User: What surface of the target, an AraC-family helix-turn-helix protein from Bacteroidales, does this nanobody cover?

Target: MSSTAYSSTNSTVESNEPVSKVYTYLFNHYKEKITLREIADYVKQNPSALCRYFRQRTDKSIFQCLAEIRVEHACKLLSYSNLSVSQIAYESGYGNVPYFIKQFESVTQHTPKEYRNQIENIK

Starting nanobody: QVQLVETGGGSVQAGDSLTLSCAASERISNLFILGWYRQVPGKEREPVAALFVFGGIPNYADSVEGRFTISRDNAKNTMYLRMSSLKPEDTAVYYCAAKSKSNRRGEFDYWGQGTQVTVSS

Folding the sequences together gives this model.
Amino acid sequence: MSSTAYSSTNSTVESNEPVSKVYTYLFNHYKEKITLREIADYVKQNPSALCRYFRQRTDKSIFQCLAEIRVEHACKLLSYSNLSVSQIAYESGYGNVPYFIKQFESVTQHTPKEYRNQIENIK
Amino acid sequence: QVQLVETGGGSVQAGDSLTLSCAASERISNLFILGWYRQVPGKEREPVAALFVFGGIPNYADSVEGRFTISRDNAKNTMYLRMSSLKPEDTAVYYCAAKSKSNRRGEFDYWGQGTQVTVSS
Repeated sequence: MSSTAYSSTNSTVESNEPVSKVYTYLFNHYKEKITLREIADYVKQNPSALCRYFRQRTDKSIFQCLAEIRVEHACKLLSYSNLSVSQIAYESGYGNVPYFIKQFESVTQHTPKEYRNQIENIK
Repeated sequence: QVQLVETGGGSVQAGDSLTLSCAASERISNLFILGWYRQVPGKEREPVAALFVFGGIPNYADSVEGRFTISRDNAKNTMYLRMSSLKPEDTAVYYCAAKSKSNRRGEFDYWGQGTQVTVSS
């Protein structure tokens, strides 16, 4: 799925690979609300087929990968900024702080507060 | 139970580089934090560097920032501390350490036996 005006064959591996395209979309849009339809339109695949293909190749759902991308960004903000947990939730694509904390804990096994406390212990 | 074994210590001159290795008995990708500590005789053990496994985020003590680099190789199940621009003040026993995801307390769960680094002026 490349445009005819620009061939991605010279830009390297993965330019037409559906999993790679899903990740490209997620990395560019994780701070925003994302729907499966939007991802499927970008990849130019049927939504149900894309979900099955993605899980087969990665052993994860697309939205599990989105959560990991968002939480990874949150970890960087916890480590390298003084932003509040609420501000970090917003900056990571979450509009609901309690939901962010649950997602963060699901991915990292720790709350954002516990995570930040570990950094202080190292310094 | 994770067992950690340090290698790569030794004697070097000020300004030299040295890389420490720490092999783990279990998958380091399943841990929360990987770390290096050091201890000078008569002083408390102090943190040197830590790597948050998720995201690969390093943190360093101020005294080594810019000179030391913590890293890992999941395939070899090994973490590393690359030490450059070494100073006599870096002379210590270096310990690798790890903290499991289930440990929500401040202290690390697993410790190596230590490897001596001596930096001569």

Model: It covers target helices bearing V71, C75, Y115, Q118 and I119, plus the loop around H110. Numbering is sequential along each chain, not antibody-style. All structures and binding effects here come from computation, not measurement.

User: Would I28T in CDR1 make a stronger or weaker binder?

Model: Stronger, by prediction, so this variant becomes the working design. Neither side chain steadily touches the target, so contacts don't explain the gain.

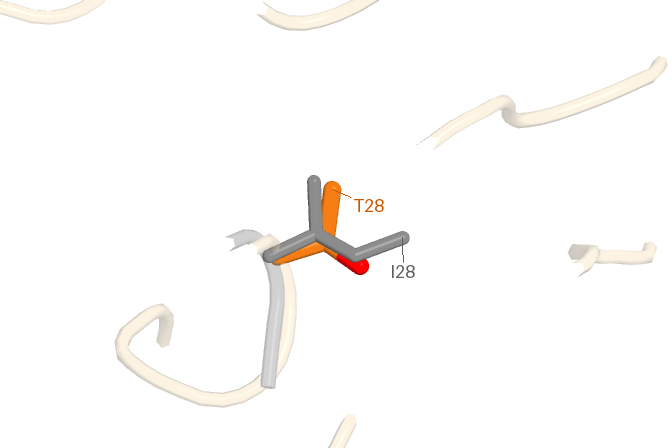
I28T, with no target residue near enough to draw; close-ups show old side chains gray, new ones orange and target residues blue. Here and below, any dashes link polar atoms that lie close in one sampled model; the description keeps to bonds found in a majority of the models.

User: Would you expect K99A and K101P in CDR3 to destabilise the complex?

Model: Yes, it is likely greatly destabilised. Alanine loses K99's hydrogen bond and packing with target Q118, while proline still meets target Q109. Either swap could be responsible.

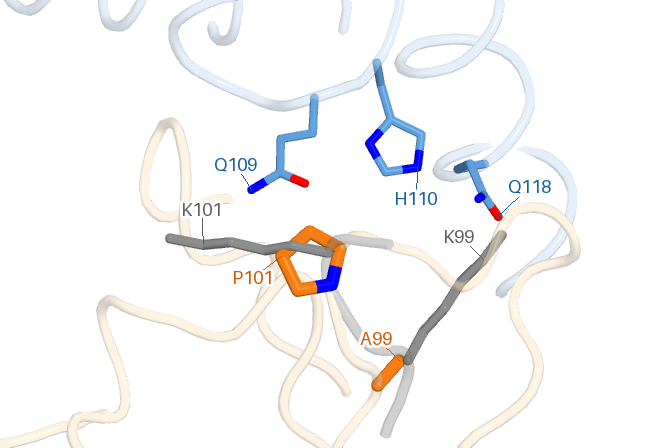
K99A and K101P near target Q109, H110 and Q118.

User: Would F32Y, N103Q and R105K make binding worse or better?

Model: Far worse, as modelled. Binder F32 rests against target H110 and Y115, and N103's backbone bonds to H110. The swaps are conservative, yet no reliable pose emerges to show what goes wrong.

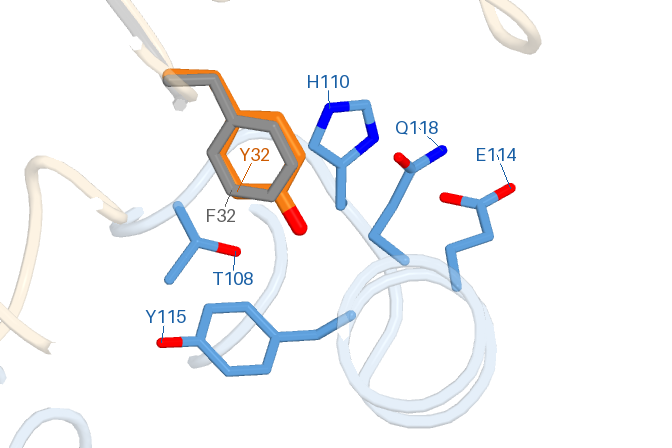
F32Y near target H110, Y115 and Q118.

User: What would you anticipate from F32E, F54W and R104G?

Model: A steep predicted decline, with no trustworthy placement. Together they put charge against target Y115, enlarge the CDR2 ring beside target V71 and V107, and remove salt bridges to target E105 and E114. Their effects can't be separated.

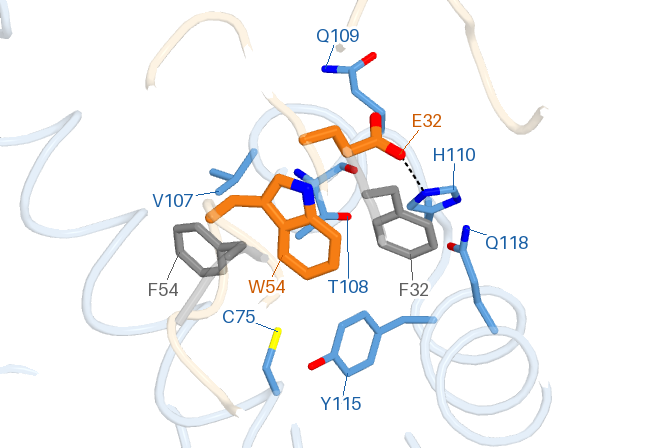
F32E and F54W near target C75, V107, H110 and Y115.

User: Summarise the consequence of I57V, P58W and K99T.

Model: Greatly reduced predicted binding. In the working design, I57 lies against target C75, K76 and Y80, P58's backbone bonds to Y80, and K99 bonds to target Q118. The variant's pose is too uncertain to reveal what survives.

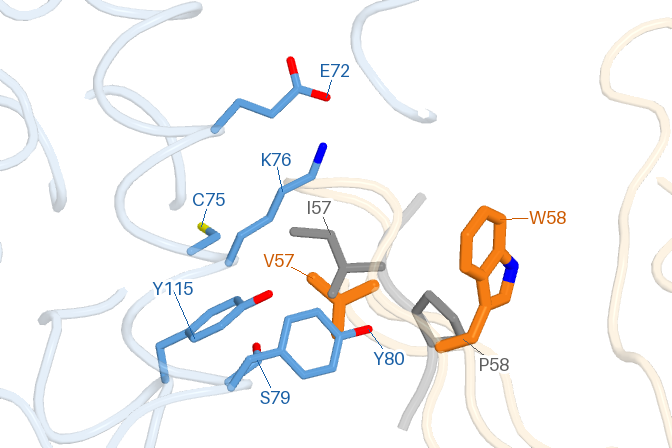
I57V and P58W near target C75, K76 and Y80.

User: Explain what K101P alone does.

Model: It impairs predicted binding, though less than when paired with K99A. Contact with target Q109 persists, so the cause is unclear; proline may constrain CDR3 unfavorably.

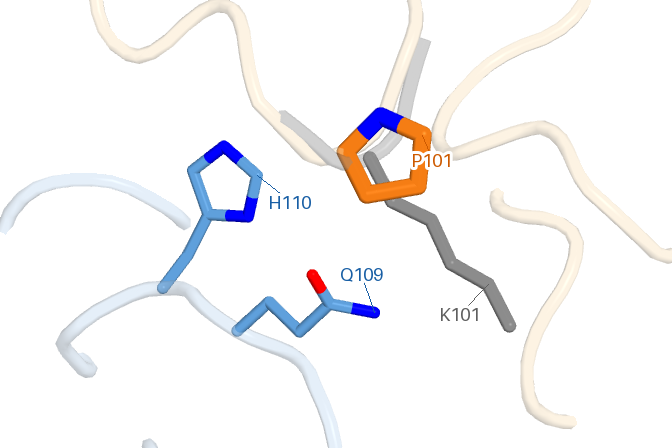
K101P near target Q109 and H110.

User: With G55N, N103A and R104L, is the binder stronger or weaker?

Model: Much weaker, by prediction, with no dependable pose. Leucine cannot replace arginine's salt bridges, and asparagine adds bulk where glycine grazes target E72, but no single cause is established.

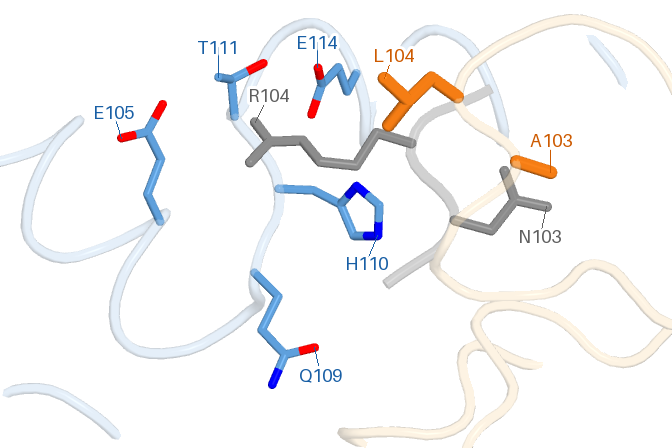
N103A and R104L near target E105, H110 and E114.

User: Would I57V alone destabilise the complex?

Model: Yes, the prediction is severe destabilisation. Valine keeps target K76 and Y80 but loses C75, and binder P58's backbone bond to Y80 disappears. Isoleucine's extra carbon probably helps seat CDR2 against this helix.

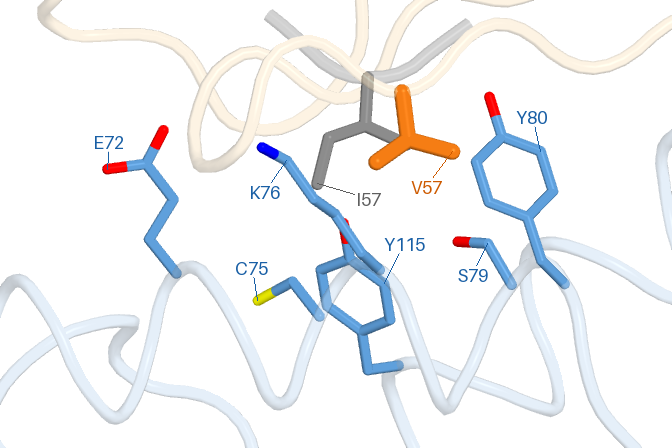
I57V near target C75, K76 and Y80.

User: Hypothetically, are G55P and G106H worse or better for binding?

Model: Better, as computed, and both enter the working design. Proline packs against target E72 and C75, while histidine only brushes target N117, Q118 and N121. Binder F54 gains target T108, though the P58 and K99 hydrogen bonds vanish. Proline's packing is a plausible but unisolated cause.

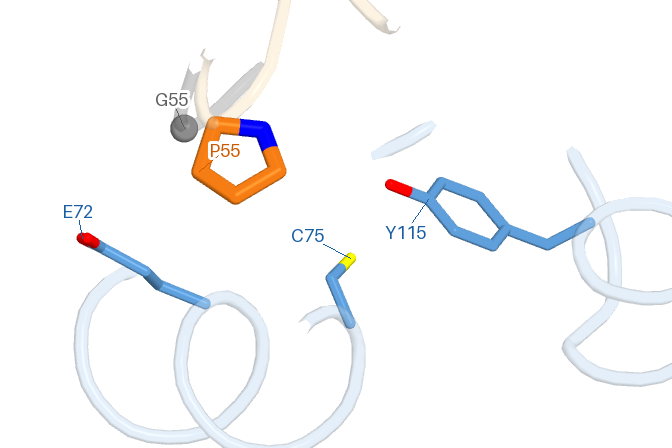
G55P near target E72, C75 and Y115.

User: What outcome would you anticipate for F32T and R105N?

Model: Essentially no predicted change, so the working design stands. Threonine keeps target H110 and trades Y115 for Q109, while binder R105 has little contact to lose. Position 32 apparently needn't be aromatic.

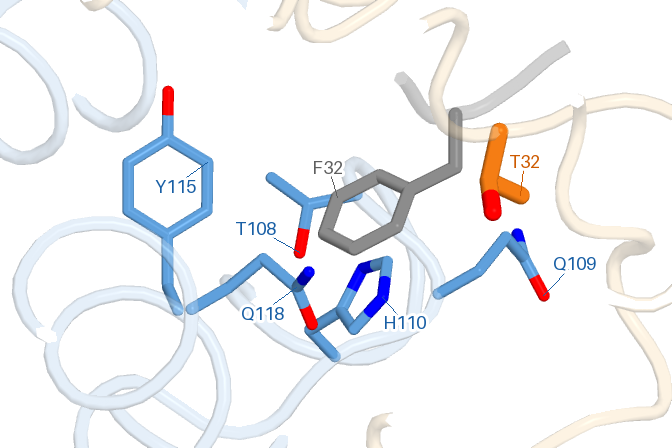
F32T near target Q109, H110 and Y115.

User: Sum up the P55E and N103S variant.

Model: Sharply reduced predicted binding, without a credible pose. Glutamate replaces proline's packing with a negative charge near target E72, so repulsion is possible. Serine's part, beside target H110, is unknown.

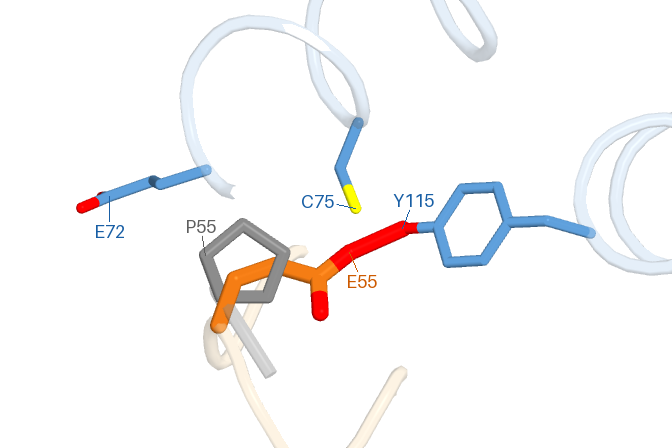
P55E near target E72, C75 and Y115.

User: What does F52L in CDR2 do?

Model: It impairs modelled binding. Leucine retains target Y115 and I119 but loses Q118. Despite new contacts elsewhere, the broader aromatic ring seems to cover this helix better.

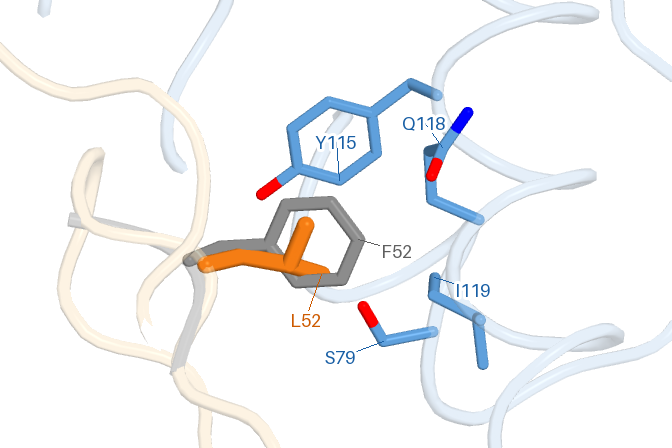
F52L near target Y115, Q118 and I119.

User: Would P55G with K99I give a stronger or weaker binder?

Model: A far weaker one, by prediction. Glycine's backbone bonds to target E72, but proline's packing goes, and binder F54 loses target V71 and E72. Isoleucine, like lysine, only grazes target Q118. CDR2 may be shifting, though either swap could drive that.

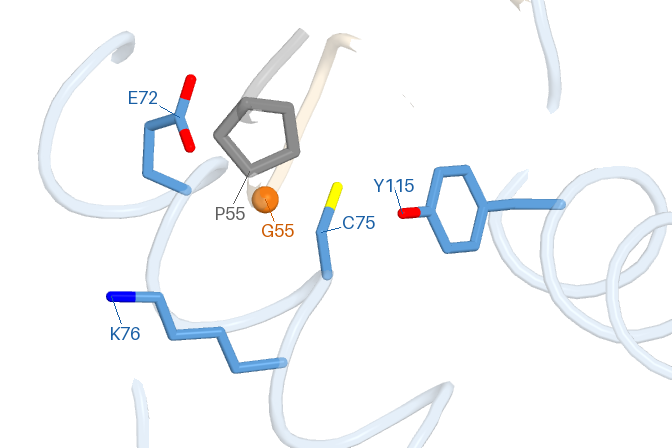
P55G near target E72, C75 and K76.

User: Would N103G and R104H destabilise the complex?

Model: Yes, it is likely destabilised. Position 103 stays marginal, while the shorter, mostly neutral histidine loses the salt bridges to target E105 and E114. That may contribute, but the swaps are confounded.

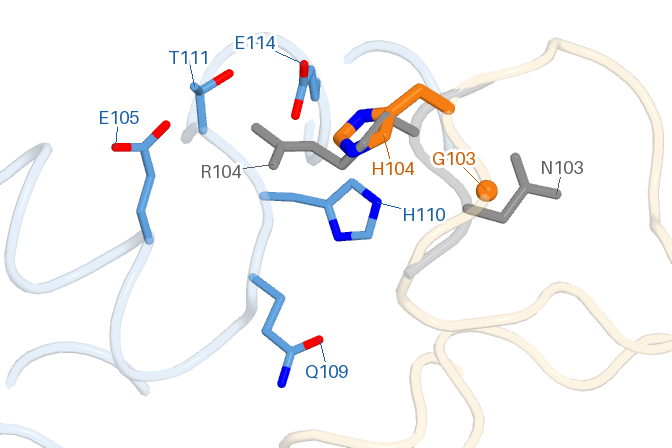
N103G and R104H near target E105, H110 and E114.

User: Would F32N and F54R leave binding worse or better?

Model: Far worse, as computed. Asparagine only skims target Q109 and H110. Arginine abandons F54's packing against target V71, E72, C75, V107 and T108; its charge probably suits that largely nonpolar patch poorly, though F32N may share the blame.

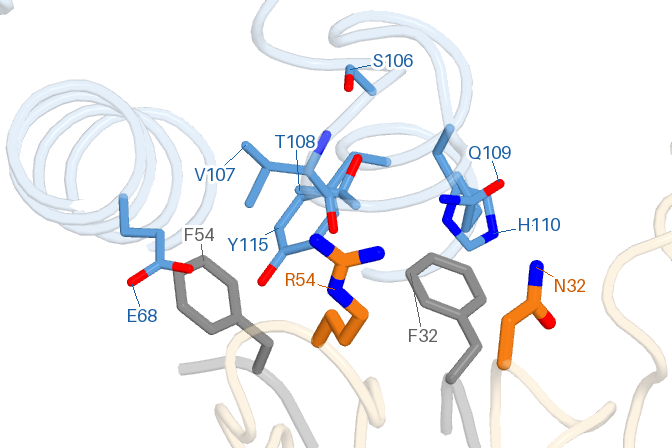
F32N and F54R near target V107, T108 and H110.

User: If you tried F32I and R104G, what would you anticipate?

Model: Essentially unchanged predicted binding, so neither is kept. Glycine forfeits the salt bridges, while isoleucine meets target Q109 and H110, and binder I33 and F52 gain H110. This packing may compensate; the bridges evidently aren't indispensable.

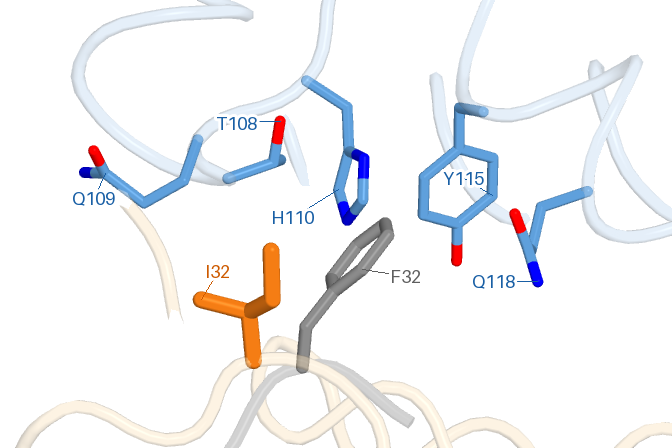
F32I near target Q109, H110 and Y115.

User: Summarise the consequence of I33L, K99L and H106G.

Model: Enhanced predicted binding, and all are carried forward. L33 keeps the packing against target Q118, L99 only grazes it, and the restored glycine bonds to it through its backbone. Binder R104 also regains a bond to target Q109's backbone. No swap earns the credit alone.

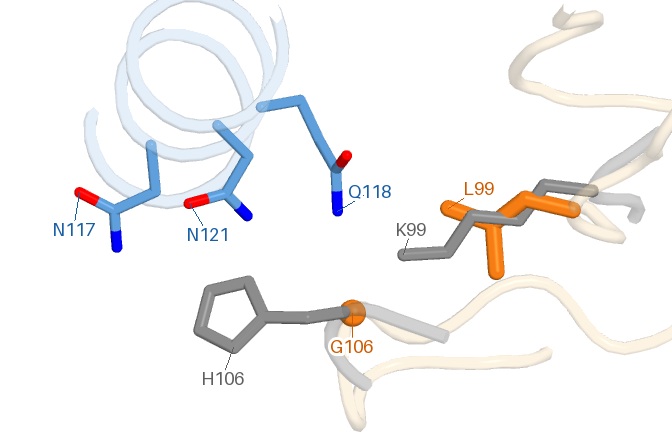
K99L and H106G near target N117, Q118 and N121.

User: Which design is best overall?

Model: This last one, carrying I28T, I33L, G55P and K99L. Its modelled interface is confident, and its predicted binding far exceeds the start's.

Final design: QVQLVETGGGSVQAGDSLTLSCAASERTSNLFLLGWYRQVPGKEREPVAALFVFPGIPNYADSVEGRFTISRDNAKNTMYLRMSSLKPEDTAVYYCAALSKSNRRGEFDYWGQGTQVTVSS

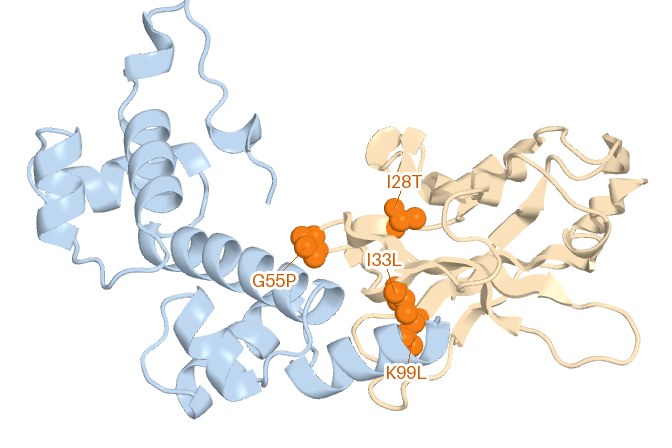
The final complex, with the target pale blue, the binder pale orange and side chains differing from the start as orange spheres.

User: What does this target want from a binder?

Model: The predictions favor a largely nonpolar CDR2: F52 across target Y115, Q118 and I119, F54 on the patch around target V71 and V107, P55 against target E72 and C75, and I57 reaching target C75 and K76. Single swaps support only F52 and I57 directly.

Around these, the favored design sets L33 and G106's backbone against target Q118, and P47 and A50 against target I122. Binder R104 pairs with target E105 and E114, although glycine is tolerated alongside F32I. Position 32, beside target H110, also accepts threonine alongside R105N.

The predictions argue against F52L, I57V and K101P and, less certainly because other swaps accompany them, against charged side chains at binder positions 54 and 55.